Substitutions in a helical minibinder against Immediate-early protein 2

The target, Immediate-early protein 2 from Luteipulveratus: MSVPVQIVRTSPVAAERLWEVFVDWPRHGAYVPLSRLEVTGRPGVGQVVDAITRLGPLEVHDTMRVDIWQPPSRERPGVALLTKTGRVLSGFGRLEITATGAGSRVQWDEDVRPRPAWLGRLTAPVATVPTRMLFARVVDGLVREAEQSR

The starting binder, 92 residues long: SLAELIEEFAEKLKELVDLLEESDDDDDEEEIAEAAQKALEALENIMEALGIDFSEIGFYYFFSSGSSASSVLFTLLYAIQYVAIKLEEEEE

Here is the predicted structure of the unmutated complex.
């Protein structure tokens, strides 16, 4: 199955700077309404990231673990993989940052899968436009932060 | 009022979330499906009150063996976040 959402952007800032901003996971929360991101552990494989959506008394946790951590270098792209580990959502988020001659390129891939699969008698909407718009808003905001703070 | 509609959605969404967190198997499938449908209806009421066309969020209603309540939950979360973005844009 192909990745359902992919956002690609370019920036004049260096790949290392873009990486620093993008892997500071709590920054993502500024662009996701009703949500905040909390981290446990040091950057790297095994770091836990909890995306928390709050509606009044309700908190919904989208819990993730960093399973790939490869900061960018001249020889290799930066890669981070967040695997969803919660009870109700599964899938992954993947960050890739590549140095270019003019600066850098960021790619965010999001693949969300239901947990567990039920044989279907439920009408299931697929909200591709909101999903793409949300992740584009996050990526654009973080790129802007990286460009402003150099 | 919009506040009442949002409270109704939060209540229905909480019921769905609680059922999904309590169950690791299919024993509660009909109850989960009912909770998902009620949350979807509550979201549709918010969208109607705000004049947001249901088609703007790309909903497709399928009755298929590949669908699940977890997929509906994910969709509902992103849809309410989309509504929140639209409200912020109108205030600007």
């Amino acid at each position: 199955m192909s990745v359902p959402v992919q956002i690609v952007r370019t920036s004049p800032v260096a790949a290392e700077r873009l990486w620093e901003v993008f892997v500071d996971w709590p920054r993502h929360g500024a662009y996701v309404p009703l949500s905040r991101l909390e981290v446990t552990g040091r950057p790297g494989v095994g770091q836990v990231v909890d995306a928390i959506t709050r509606l009044g008394p309700l908190e919904v946790h989208d819990t993730m673990r960093v399973d790939i951590w490869q900061p960018p270098s001249r020889e290799r792209p930066g890669v981070a993989l967040l695997t969803k580990t919660g009870r109700v959502l599964s899938g992954f988020g993947r960050l890739e940052i590549t140095a270019t001659g003019a600066g850098s390129r960021v790619q965010w891939d999001e693949d969300v899968r239901p947990r567990p699969a039920w044989l279907g008698r439920l009408t299931a909407p697929v909200a591709t436009v909101p999903t793409r718009m949300l992740f584009a808003r996050v990526v654009d905001g973080l790129v802007r932060e990286a460009e402003q703070s150099r | 009022s919009l506040a009442e509609l949002i409270e109704e959605f939060a209540e229905k969404l909480k019921e769905l979330v609680d059922l999904l967190e309590e169950s690791d198997d299919d024993d509660d499938e009909e109850e989960i499906a009912e909770a998902a449908q009620k949350a979807l209806e509550a979201l549709e009421n918010i969208m109607e009150a705000l004049g947001i066309d249901f088609s703007e969020i790309g909903f497709y209603y399928f009755f298929s063996s590949g669908s699940s309540a977890s997929s509906v939950l994910f969709t509902l979360l992103y849809a309410i976040q989309y509504v929140a973005i639209k409200l912020e844009e109108e205030e600007e």

The site is largely hydrophobic. Binder helix 4 lies against target residues including Pro33, Leu34, Val60, Leu89, Pro130 and Leu134, with hydrogen bonds to Ser35, Thr53 and loop backbone. Helix 1 reaches the target's Leu55, Leu58 and Val88, and helix 2 meets its Trp118.

All structures and binding outcomes here come from computation, not measurement. Each variant is compared with the reference, meaning the best design so far, initially the starting binder.

1. Looking at Y60I, the predicted binding verdict is neutral. Neither tyrosine nor isoleucine at this helix 3 position keeps steady contact with the target, which probably explains the tolerance. Elsewhere, binder Gln81 gains contact with target Pro33 and binder Ile80 loses target Leu55. The substitution is not kept.

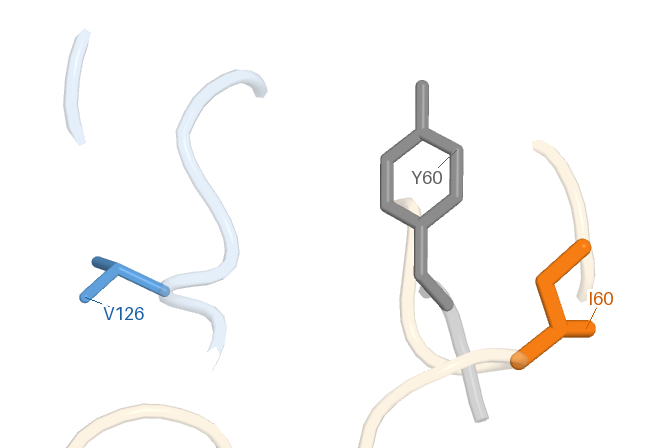
Y60I near target Val126, with the old side chain gray, the new one orange and target residues blue. In every panel, a dashed line is a polar contact in that particular model; some don't hold up in repeat predictions, and the text doesn't count them.

2. I32L is predicted to be binding-neutral. Ile32, in helix 2, rests against target Trp118, whereas its isomer leucine finds no lasting partner. That contact may be dispensable, or offset by new ones from binder Phe74 to target Thr131 and binder Gln81 to target Pro33. The reference stays.

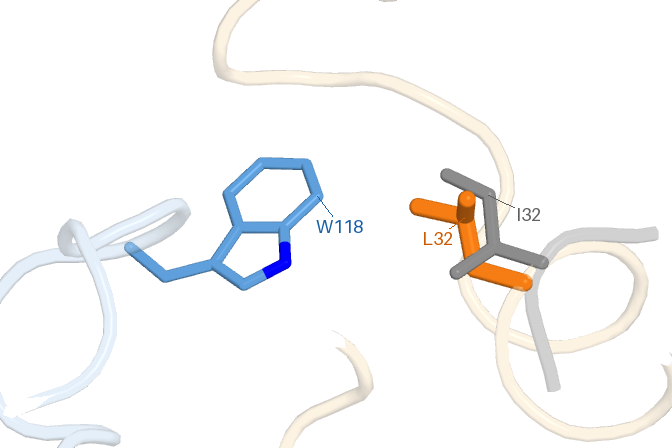
I32L beside target Trp118.

3. The Y82H substitution reduces predicted affinity for the target. Tyr82, in helix 4, lays its ring against target Pro130 and Met133. Histidine is smaller and more polar, so it plausibly covers this nonpolar patch less well, although the variant yields no reliable pose to check. Tyrosine stays.

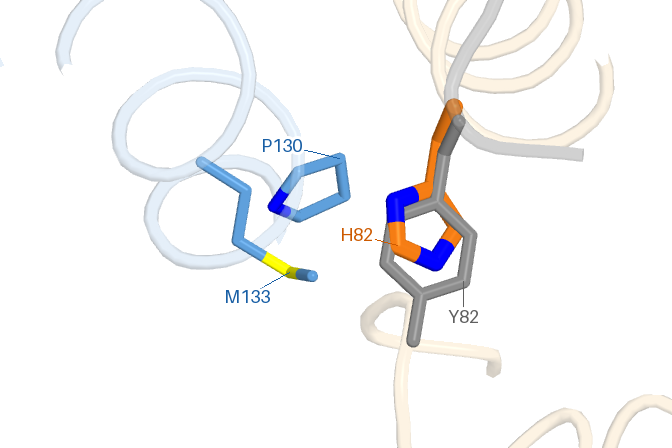
Y82H with target Pro130 and Met133.

4. Modelled binding after F62M is essentially unchanged. Phe62, in helix 3, only grazes target Thr123 and Ala124, and the flexible methionine similarly brushes Leu122 and Ala124. Binder Ile80 loses contact with target Leu55. With so little contact at position 62, the ring seems replaceable, but methionine is not adopted.

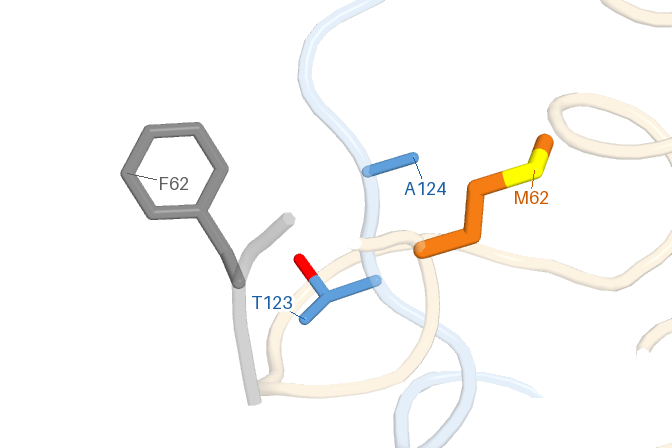
F62M near target Thr123 and Ala124, with the old binder laid onto the new pose.

5. The D26F variant, built from the reference, is expected to be the weaker binder. Asp26, in helix 2, lies against target Trp118. Phenylalanine might seem a natural partner for tryptophan, yet no dependable pose emerges. The ring may be too bulky, or the aspartate may help stabilize the start of its helix. The variant is dropped.

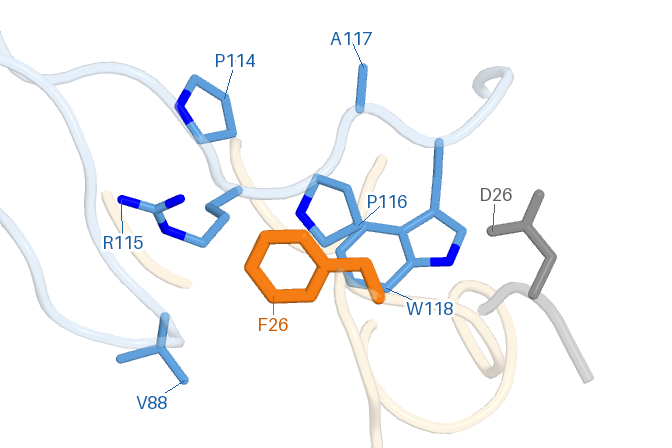
D26F laid onto the earlier design's pose, near target Trp118 and neighbors including Val88 and Pro114.

6. What the S68V and T75L pair does to predicted binding is reduce it. Ser68, in the loop before helix 4, touches target Pro114. Thr75, within that helix, sits against target Pro125 and hydrogen-bonds to its backbone. Both substitutions trade a hydroxyl for hydrocarbon, and leucine cannot make that side-chain bond. The pose is uncertain and either could be responsible, so neither is kept.

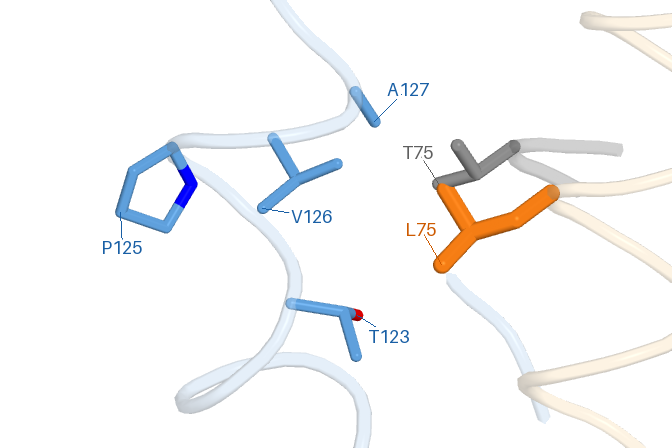
T75L with target Thr123, Pro125, Val126 and Ala127.

7. Looking at D24E with T75V, the computed verdict is unfavorable. Loop residue Asp24 has no steady target contact, and the variant cannot be placed with confidence. Valine has nearly the shape of threonine but lacks the hydroxyl to bond with target Pro125. Two losses involving a nonpolar residue 75 suggest that polarity matters there, though neither isolates it. Both substitutions are discarded.

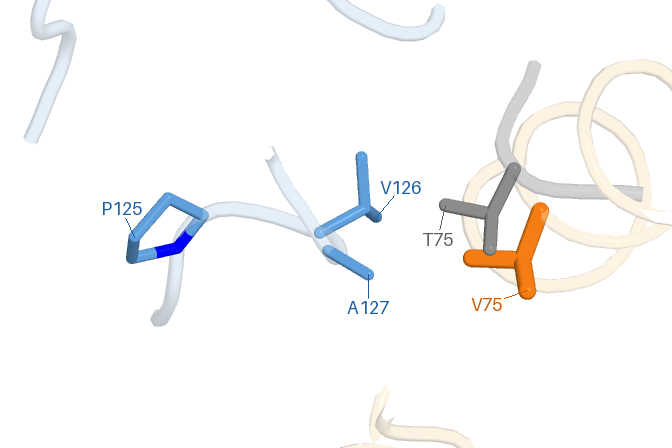
T75V with target Pro125, Val126 and Ala127.

8. Q81N is a predicted gain for binding. Gln81, in helix 4, contacts target Val32 and hydrogen-bonds to Ser35 and Thr53. Asparagine, one methylene shorter, keeps Val32, bonds instead to the backbone of Leu34, and fits against Leu34 and Leu134. The shorter amide seems to sit more snugly against this target loop. Binder Phe74 also gains target Thr131, while binder Phe59 loses Ala127. This variant becomes the reference.

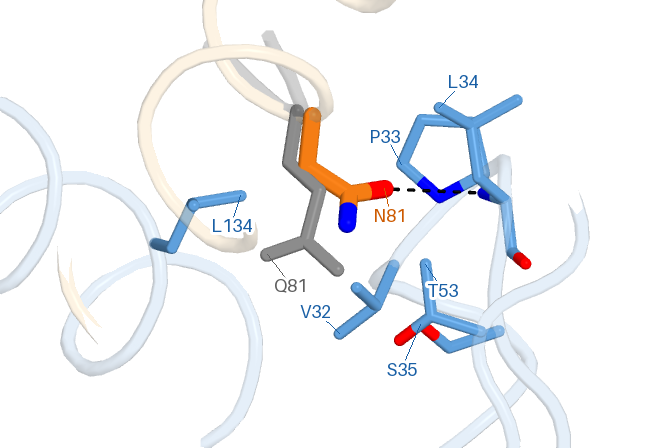
Q81N among target Val32, Pro33, Leu34, Ser35, Thr53 and Leu134.

9. The F62L substitution is neutral with respect to predicted affinity. Phe62 now only skims target Ala127, while leucine makes firmer contact with Val126, to no evident benefit. As with methionine, the position appears to accept different hydrophobic shapes in this pose. Phenylalanine remains.

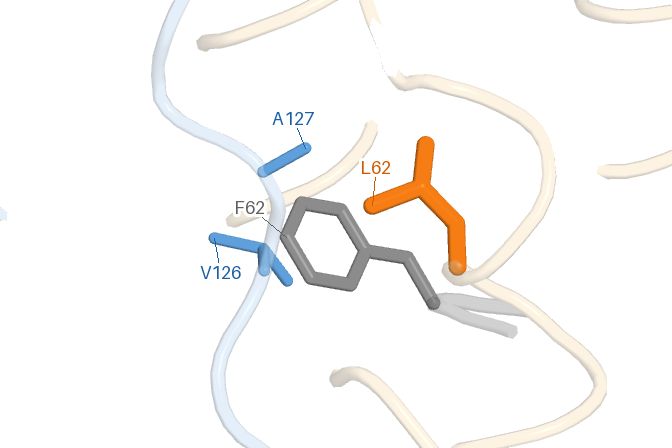
F62L near target Val126 and Ala127, with the old binder laid onto the new pose.

10. Modelled binding after S68D is improved. Serine and aspartate both touch target Pro114, so the contacts do not explain the gain. Aspartate just ahead of a helix can stabilize its first turn, which might help position binder helix 4. Asp68 is carried forward.

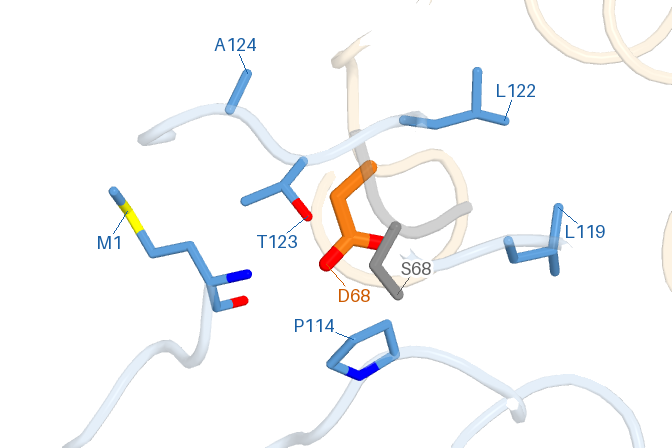
S68D near target Pro114, Leu119 and Leu122, with the old binder laid onto the new pose.

11. The variant with T75E and A84V, both in helix 4, is expected to bind more strongly than the reference. Thr75 has by now moved against target Val126 and Ala127, bonding to the Ala127 backbone. The longer glutamate lies against Thr128 and accepts hydrogen bonds from its backbone and from the side chains of Thr128 and Thr131. Val84 keeps alanine's partners, target Pro33 and Leu34, with more nonpolar bulk.

The pose shifts: binder Phe59 gains target Thr128, Ala79 gains Pro130, and Ser23 leaves Trp118. The new hydrogen bonds are an appealing explanation, but the credit belongs to the pair, and both enter the reference.

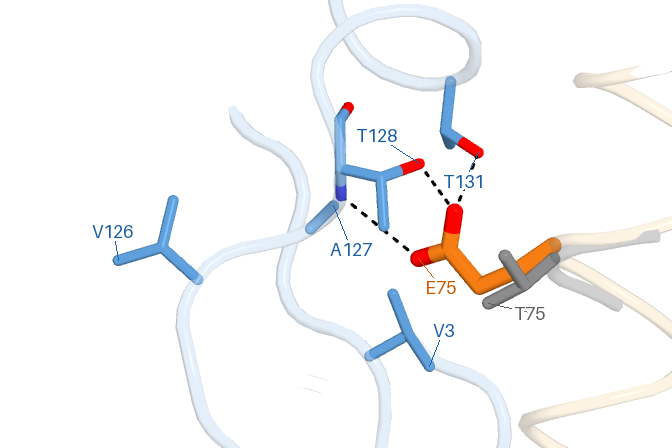
T75E with target Val126, Ala127, Thr128 and Thr131.

12. What E21V with F59L does to computed binding is essentially nothing. In helix 1, valine preserves the hydrogen bond from residue 21 to target Arg87, as it uses the binder's backbone, and rests on Arg87 instead of Val88. In helix 3, leucine keeps the phenylalanine's contact with target Thr128 but gives up Pro130. A salt bridge between binder Asp24 and target Arg87 also disappears. The pair is tolerated but not kept.

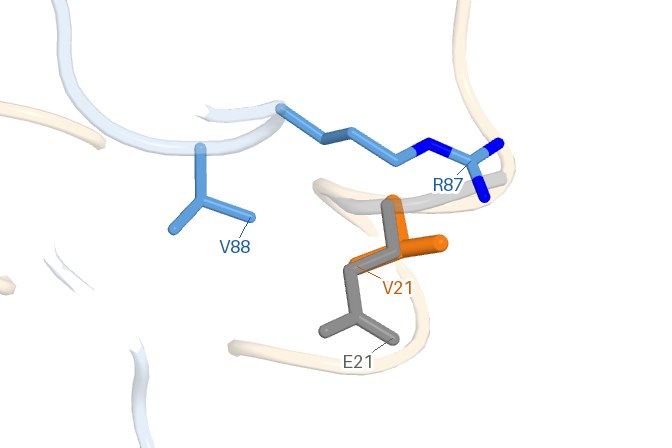
E21V with target Arg87 and Val88.

13. Looking at I57Q, the predicted verdict is favorable. This binder loop residue keeps its backbone-to-backbone hydrogen bond with target Val129, while isoleucine's contact with Pro130 is lost. Binder Glu75 now also presses against target Thr131, and binder Tyr82 against Leu134. Removing the branched side chain may let helix 4 settle closer. Gln57 joins the reference.

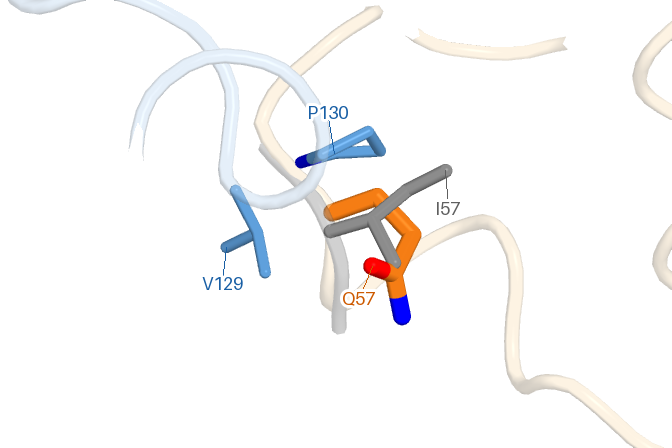
I57Q with target Val129 and Pro130.

14. F59S is a predicted loss for binding. Phe59 covers target Thr128 and Pro130, whereas serine only brushes Val126, Ala127 and Thr128. The pose shifts, breaking the hydrogen bonds from binder Gln57 to target Val129 and from binder Glu75 to the Thr128 backbone, along with binder Phe62's contact with Thr128. New contacts from binder Val17, Leu40 and Phe54 do not compensate. Since leucine was tolerated alongside E21V, hydrophobic bulk probably matters more than the ring itself. Phe59 stays.

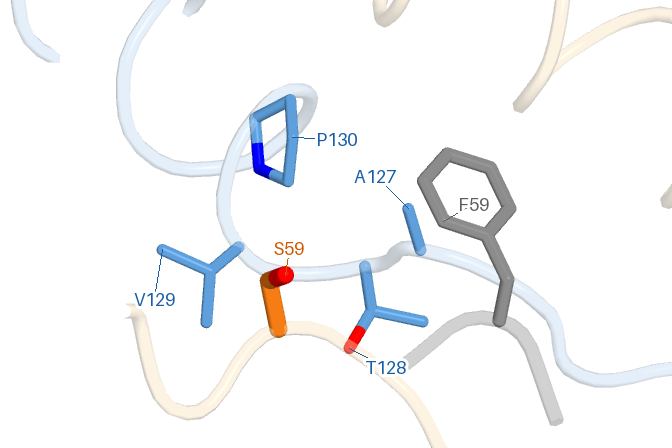
F59S near target Ala127, Thr128, Val129 and Pro130, with the old binder laid onto the new pose.

15. The L77E substitution sharply reduces predicted affinity. Leu77, in the middle of helix 4, nestles against target Thr53 and Val60. Glutamate gives no trustworthy pose, probably because burying a carboxylate here strips its water without supplying a counter-charge. Leucine is retained.

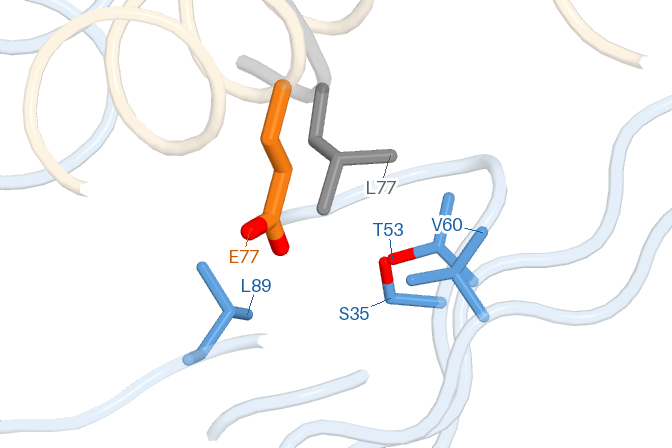
L77E laid onto the earlier design's pose, among target Ser35, Thr53, Val60 and Leu89.

16. Modelled binding after G66D is greatly reduced. Gly66, in the loop before helix 4, has no steady target contact, and aspartate only grazes target Arg121. Yet the pose shifts, and binder Gln57, Phe62 and Glu75 lose the same links to target Val129 and Thr128 as with F59S. Glycine may permit a loop conformation that aspartate strains. The reference stands.

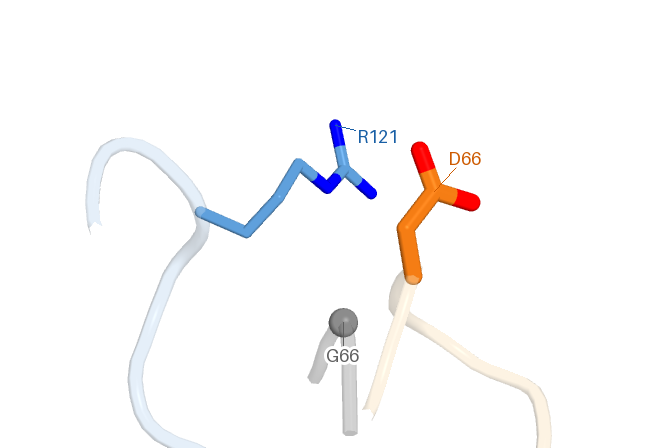
G66D near target Arg121, with the old binder laid onto the new pose.

The best design overall is the one from variant 13, carrying I57Q, S68D, T75E, Q81N and A84V. It has a confidently modelled interface and is predicted to bind far better than the starting binder.

Its sequence: SLAELIEEFAEKLKELVDLLEESDDDDDEEEIAEAAQKALEALENIMEALGIDFSEQGFYYFFSSGSDASSVLFELLYAINYVVIKLEEEEE

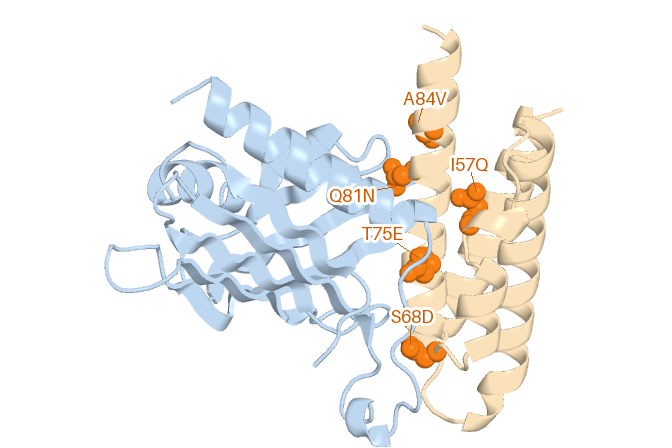
The final complex, with the target pale blue, the binder pale orange and side chains that differ from the start as orange spheres.

Against this target, the predictions favor a hydrophobic face on binder helix 4, with Leu77 on target Thr53 and Val60, and Tyr82 on Pro130, Met133 and Leu134. Binder Leu73, Phe74, Tyr78, Ile80 and Ile85 complete that face, and helix 1 covers target Leu55, Leu58 and Val88, though these packing residues go untested. Binder position 59 appears to need hydrophobic bulk over target Thr128.

The favored polar groups meet the target's loop backbone: a short amide at binder position 81 for Leu34, and a carboxylate at 75 for Thr128 and the nearby Thr131 side chain, tested only together with Val84. In the binder's own loops, the predictions prefer glutamine at 57, glycine at 66 and aspartate at 68. Positions 32, 60 and 62 tolerate the hydrophobic swaps tried.

They disfavor above all an acidic residue at binder position 77 or 66, and also serine at 59, histidine at 82, phenylalanine at 26 and, less certainly, a nonpolar side chain at 75.